# A minibinder against an oomycete RNase H-like domain protein

The surface this binder covers runs along a target helix of mixed charged and hydrophobic side chains and onto the neighbouring loops and strand. The target is a reverse transcriptase/retrotransposon-derived protein with an RNase H-like domain, from Oomycota, and the sequence may represent just one domain. All structures and binding effects here come from computational prediction, not from experiments.

Target sequence: MFGVDEIPVLGDFVGINGCRVDPAKVEAVTTWPTPQTVSELRSWLGLATYLHKFSKNFASIARPLSALLAKDVPWAWTDECQSAFDGIKTSLIEAPVLALPDFSRPFSVVCDASIQGIGCCLMQEDVSGMNRPVSYQSRQLRAAERNYPVHDLELLAVKYALVKFRIDLLGSKPFVVYTDHASLKYAVK

Starting binder: DDDEKESLIEMLVELMEFIFDMMREIIEEAKKNGNEDDERVRAQLKFLQSLLVRIIKRMQYYNDNN

Structure prediction before any mutation:
């Protein structure tokens, strides 16, 4: 029994309905003024990145900001930067309560890929049969990966998901992976 | 270009190796628990095997279409 609905565990809030982002950290991220320097952006983005498991497609949304932090890039806060900054705030405000993993039940993984990046979500059905996210992972594409055919980019996303969720997937129960079979059909031809 | 193709084939090989490692762990755990005939264990292994077949076909395509 918790004195409040949830308690902090390793920087997350855990309760009977799952795990949600620490509201103090969300408030800090969302009330942060628009960065005016590389140093301010790095500080803000560091905090936001810590919360990435709650944010679908975090890496893709963050791309214009990550690009601004690259070596020898002049500081220029573009409309794309502002949209990314606001988009990350919105993603964390709207973040779902993540299901706590239940290793007595099967997991599933949903993968996606685009020219913006690759992402995946570890999923599990709750007791009512509703499929709920457990964790999001995403990253930007490397230079060599940007021109992969779609089918191989989807396999890259599968590889990324298996690596990131290996422990959860190899727990005490067998898992199920959901992939885009249509894309793999074209690859076979 | 050649760097992109080399990167892609390396990714496919790494994925295949990772899947083999996962299958090995699943089999070892099933033997330890006496669960080798469990339908979920077999379904999990069958899925990973089908993924390996798809990866091998992608690698063959690239080897055949230099």
């Amino acid at each position: 029994m918790f004195g409040v609905d949830e308690i902090p565990v390793l920087g997350d809030f855990v309760g009977i309905n799952g795990c949600r982002v620490d509201p103090a950290k969300v408030e800090a991220v969302t009330t942060w003024p628009t960065p005016q320097t590389v140093s301010e952006l790095r500080s803000w983005l560091g905090l936001a990145t810590y919360l990435h498991k709650f944010s679908k497609n975090f890496a893709s949304i963050a791309r214009p900001l990550s690009a601004l932090l690259a070596k020898d890039v002049p500081w220029a806060w573009t409309d794309e930067c502002q949209s990314a900054f606001d988009g990350i705030k919105t993603s964390l405000i709207e973040a779902p309560v993540l299901a706590l993993p239940d290793f007595s039940r099967p997991f599933s993984v949903v993968c996606d890929a685009s020219i913006q990046g690759i992402g995946c979500c570890l999923m599990q059905e709750d007791v009512s049969g509703m499929n709920r996210p457990v964790s999001y992972q995403s990253r930007q594409l490397r230079a060599a990966e940007r021109n992969y055919p779609v089918h191989d980019l989807e396999l890259l996303a599968v590889k990324y998901a298996l690596v990131k969720f290996r422990i959860d997937l190899l727990g005490s129960k067998p898992f199920v992976v959901y992939t885009d079979h249509a894309s793999l059909k074209y690859a076979v031809k | 270009d050649d760097d992109e193709k080399e990167s892609l084939i390396e990714m496919l090989v790494e994925l295949m190796e990772f899947i083999f490692d996962m299958m090995r762990e699943i089999i070892e755990e099933a033997k330890k628990n006496g669960n080798e005939d469990d339908e979920r264990v077999r379904a999990q292994l069958k899925f990973l095997q089908s993924l390996l077949v798809r990866i091998i076909k992608r690698m063959q395509y690239y080897n055949d279409n230099n």

The 66-residue binder meets the target with two helices. Every mutation is in the binder, and each mutant is made from and compared with the parent sequence, meaning the best design so far.

## p.Leu15Val and p.Leu51Met

What follows from shortening residue 15 in helix 1 and lengthening residue 51 in helix 2? The mutant is predicted to bind worse. Leu15 rests against target Leu155 and Lys159, whereas Val15 reaches only Lys159. Met51 packs against target Leu155 and Val158, which Leu51 only grazes, but helix 1 loses contacts elsewhere. The smaller valine may underfill its site, though neither mutation is tested alone.

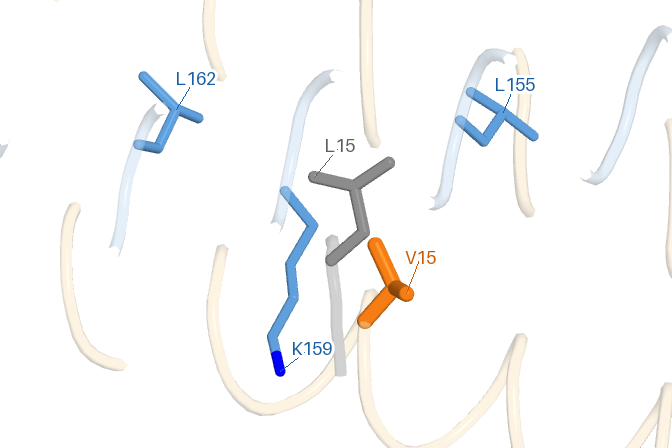
p.Leu15Val beside target Leu155, Lys159 and Leu162, with the old side chain gray, the new one orange and target residues blue. Dashes in these pictures mark polar contacts in a single prediction; the text follows the consensus of the predictions, so the two can differ.

## p.Glu14Met

How does methionine compare with glutamate at this helix 1 position? It is predicted to impair binding. Both lie against target Lys159, but only Glu14 forms a salt bridge with it, so the charge probably matters. Glu14 stays.

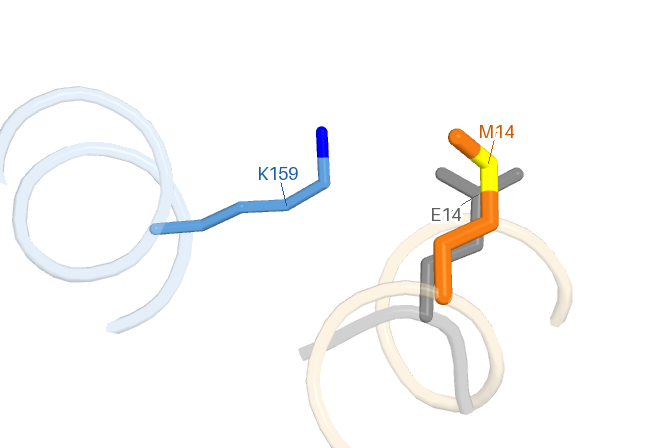
p.Glu14Met beside target Lys159.

## p.Leu51Val and p.Arg58Gln

What do two shorter side chains in helix 2 do? The mutant is far inferior by the score. Neutral glutamine cannot reproduce the salt bridge from Arg58 to target Asp152, and valine has less reach than the already marginal Leu51. The mutant's placement on the target is uncertain, so either explanation is tentative.

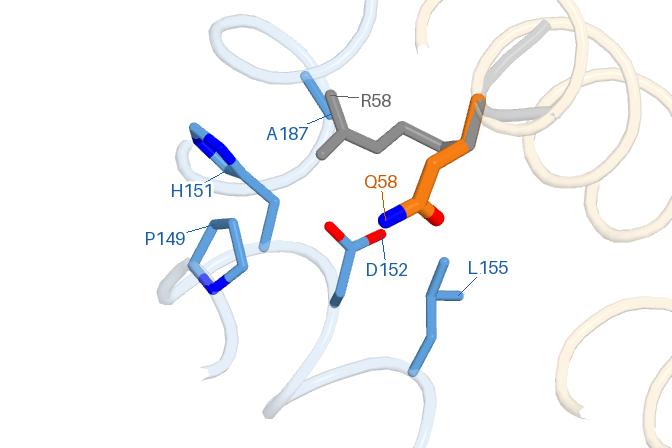
p.Arg58Gln, overlaid on the parent's pose, near target His151, Asp152 and Leu155.

## p.Tyr62Ile

What happens with isoleucine near the end of helix 2? The mutation is predicted to be damaging. Tyr62 lies against target Asp152 and hydrogen-bonds to it. Isoleucine has no hydroxyl to offer, a plausible cause, although no reliable model of this complex emerges.

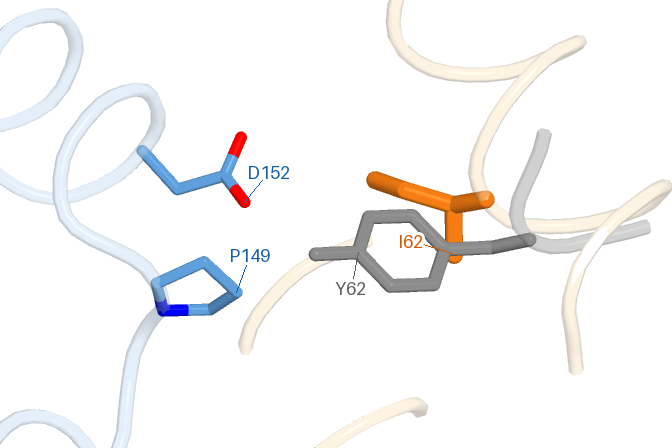
p.Tyr62Ile near target Pro149 and Asp152.

## p.Leu12Lys and p.Arg58Ile

How does moving a positive charge from helix 2 to helix 1 turn out? Predicted binding is worse. Leu12 only brushes target Asp152 and Leu155, and Lys12 gains a salt bridge to Asp152. However, Ile58 trades arginine's bridge for packing on Leu155, and binder Tyr62 loses its hold on Asp152. The new bridge apparently cannot replace the original arrangement.

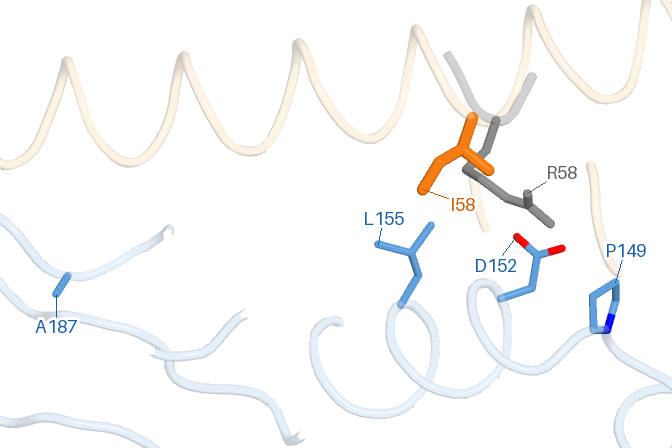
p.Arg58Ile near target Asp152 and Leu155.

## p.Leu12Phe and p.Arg58Phe

And with phenylalanine at those same positions? The pair is predicted to impair binding severely. Neither ring can pair with the charge of target Asp152 as Arg58 does, and the added bulk at 12 might crowd the interface. With no dependable binding pose, both ideas remain conjecture.

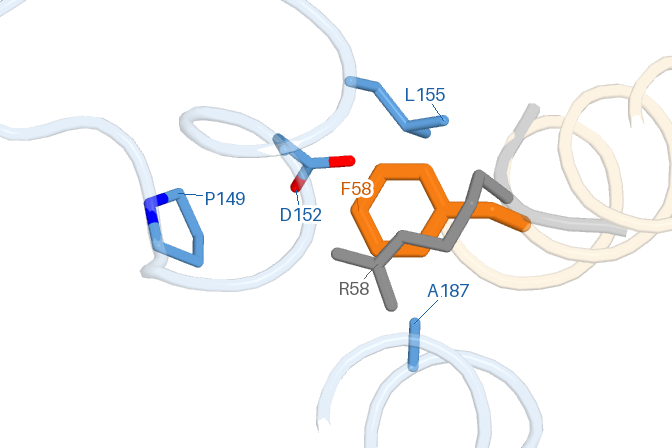
p.Arg58Phe, overlaid on the parent's pose, near target Asp152 and Leu155.

## p.Gln44Phe and p.Arg58Tyr

How do two aromatic replacements in helix 2 fare? This mutant is predicted to bind much worse. In the parent sequence, Gln44 sits against target Pro174 and Phe175, and Arg58 pairs with Asp152. The mutant cannot be placed with confidence. Losing arginine's charge is a recurring suspect, but the ring at 44 could also contribute.

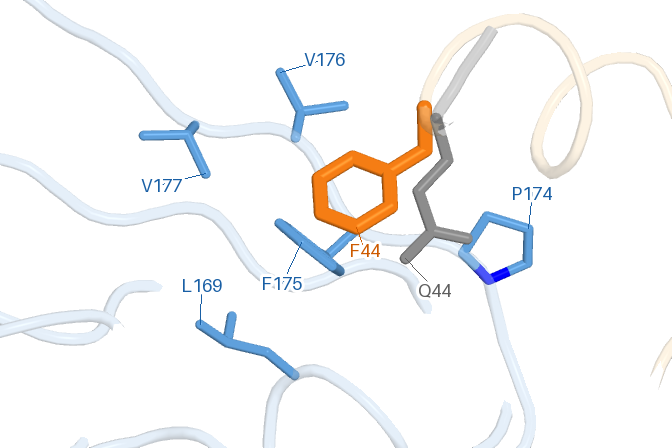
p.Gln44Phe, overlaid on the parent's pose, near target Pro174, Phe175 and Val177.

## p.Met11Gln

What does a polar side chain of similar length do at position 11? It is predicted to be highly damaging. Met11, in helix 1, nestles among target Tyr148, Asp152, Leu155, Leu156 and Lys159. Burying an amide in this largely nonpolar spot probably costs hydrogen bonds to water, though the mutant's pose is unresolved.

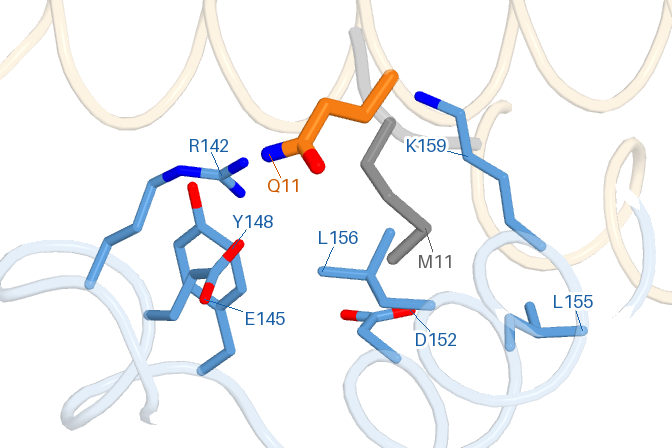
p.Met11Gln among target Tyr148, Asp152, Leu155, Leu156 and Lys159.

## p.Leu15Gln and p.Glu25Gln

What is the effect of two glutamines in helix 1? The mutant is inferior by the score. Leu15 supplies nonpolar packing against target Leu155 and Lys159, while Glu25 forms a salt bridge with target Arg166. Glutamine is neither hydrophobic nor charged, so either loss could count, and the predicted complex is too uncertain to tell.

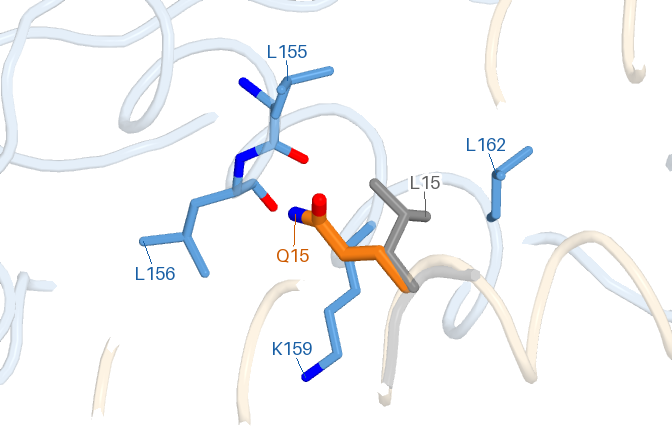
p.Leu15Gln, overlaid on the parent's pose, near target Leu155, Lys159 and Leu162.

## p.Leu15Phe

How does an aromatic ring do at position 15? It is predicted to improve binding greatly. Phe15 keeps leucine's contacts with target Leu155 and Lys159 and extends to Val158 and Leu162. Elsewhere, binder Val41 meets target Pro174 and binder Gln44 hydrogen-bonds to the target Phe175 backbone, while binder Leu8 loses a backbone hydrogen bond. The ring seems to fill a hydrophobic patch, consistent with the poorer valine and glutamine mutants. This becomes the parent sequence.

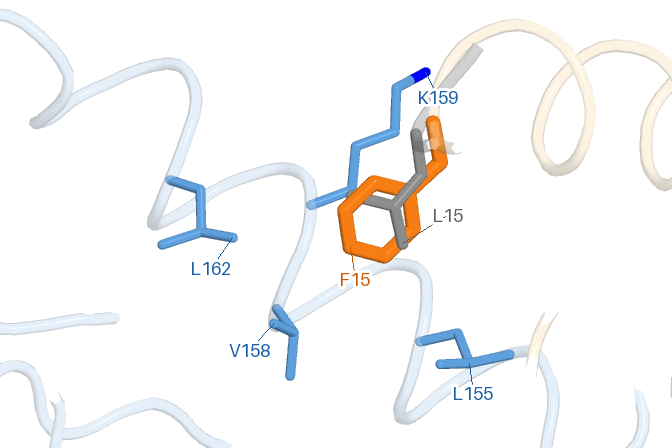
p.Leu15Phe against target Leu155, Val158, Lys159 and Leu162.

## p.Lys46Gly

What comes of removing this helix 2 side chain? The mutation is predicted to be tolerated, with essentially no change. Neither lysine nor glycine touches the target consistently. The recently gained Val41 and Gln44 contacts disappear, which suggests they contribute little. Lys46 is kept.

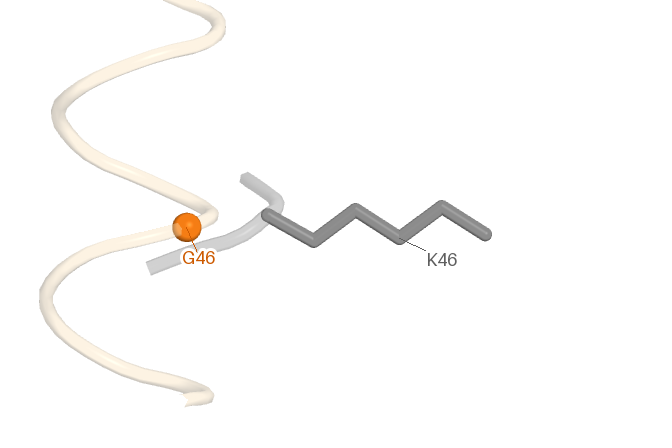
p.Lys46Gly, with no target residue close enough to draw.

## p.Val41Ile and p.Phe47Ala

What if one helix 2 residue grows and another shrinks? The combination is predicted to bind worse. Ile41 lacks valine's contact with target Pro174. Phe47 covers target Val177 and Thr179, while Ala47 touches only Val188. Since the Val41 contact looks dispensable, the missing ring is the likelier, though unproven, cause.

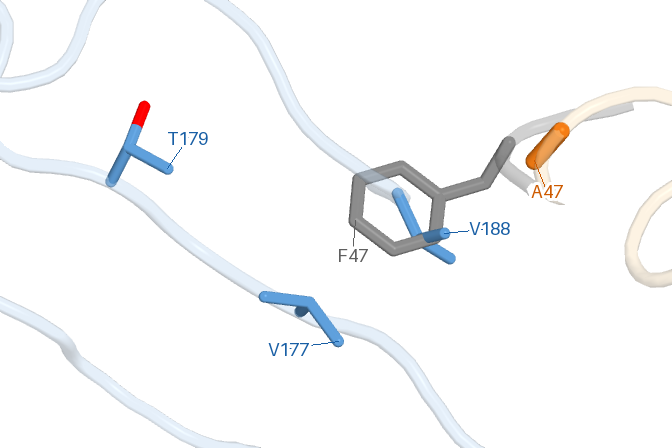
p.Phe47Ala near target Val177, Thr179 and Val188.

## p.Asp21Trp

How does tryptophan compare with aspartate at this helix 1 site? Predicted binding is about the same. Asp21 forms a salt bridge with target Arg166, whereas Trp21 packs on Arg166 and Leu170. Binder Glu25 also loses its bridge to Arg166, and other contacts shift. Added packing may offset the lost charge pairs. The parent sequence is unchanged.

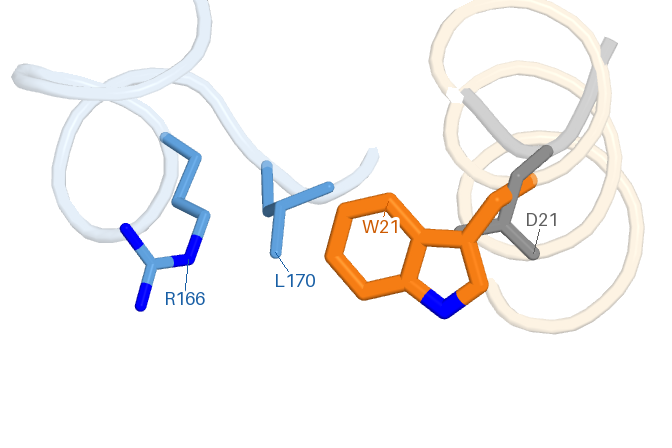
p.Asp21Trp beside target Arg166 and Leu170.

## p.Glu4Val and p.Arg40Asp

What results from removing a charge in helix 1 and reversing one in helix 2? The pair is predicted to be advantageous. Val4 still touches target Asn147 but gives up glutamate's hydrogen bond to it and the contact with target Ala144. Asp40 retains arginine's packing on target Pro174 and adds a salt bridge to Lys173, whose backbone now hydrogen-bonds with binder Gln44. Binder Asp21 loses its bridge to target Arg166. Matching the lysine's charge plausibly helps, but the two mutations cannot be separated. Both join Phe15 in the parent sequence.

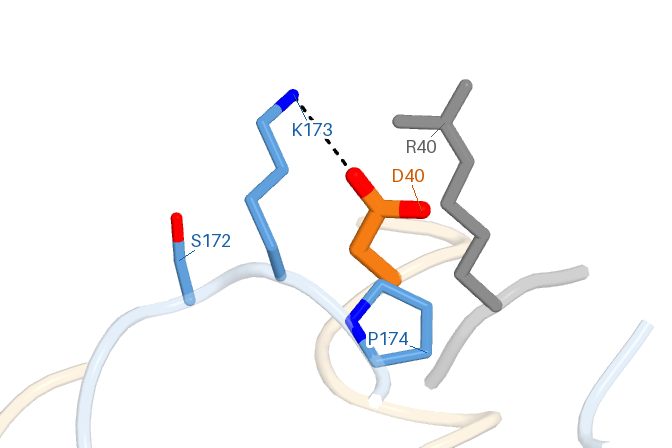
p.Arg40Asp beside target Ser172, Lys173 and Pro174.

## p.Leu8Glu and p.Arg58Gln

How do glutamate in helix 1 and glutamine in helix 2 work together? They are predicted to impair binding sharply. Leu8 packs on target Tyr148 and Asp152; Glu8 keeps the tyrosine contact but brings a negative charge close to Asp152. Gln58 offers that aspartate only a hydrogen bond in place of a salt bridge. Added repulsion and reduced attraction probably compound each other.

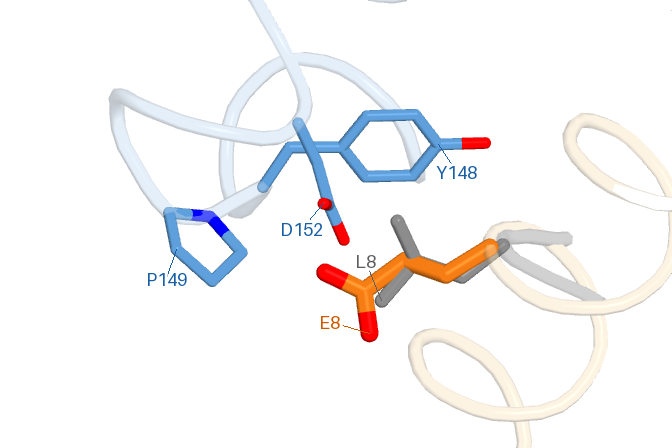
p.Leu8Glu near target Tyr148, Pro149 and Asp152.

## The final design

The best design carries p.Glu4Val, p.Leu15Phe and p.Arg40Asp. It is far superior to the start by the score, and its interface is modelled with confidence.

Final binder: DDDVKESLIEMLVEFMEFIFDMMREIIEEAKKNGNEDDEDVRAQLKFLQSLLVRIIKRMQYYNDNN

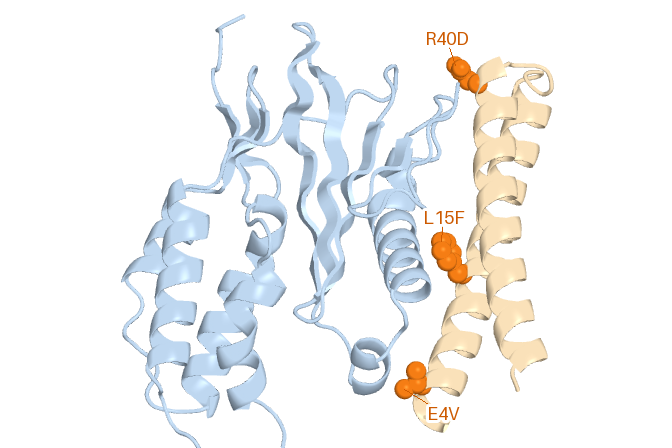
The final complex, with the target pale blue, the binder pale orange and side chains that differ from the start as orange spheres.

## What this target wants

The predictions favor hydrophobic side chains along binder helix 1: Leu8 and Met11 by target Tyr148, and above all a ring at 15 over target Leu155, Val158, Lys159 and Leu162. Binder Phe18, never mutated, extends this surface. On helix 2, Phe47 appears useful against the target's Phe175, Val177, Tyr186 and Val188.

Around this core, they favor complementary partners: binder Glu14 for target Lys159, Arg58 and Tyr62 for target Asp152, and, less certainly, Asp40 for target Lys173. Every mutant lacking Arg58 is predicted to bind worse, although each carries a second mutation. Binder positions 21 and 46 tolerate the changes tried.

The predictions argue against polar residues at 11 and 15, smaller side chains at 15 and 47, loss of the charge at 14 or 58, and an acidic side chain beside target Asp152.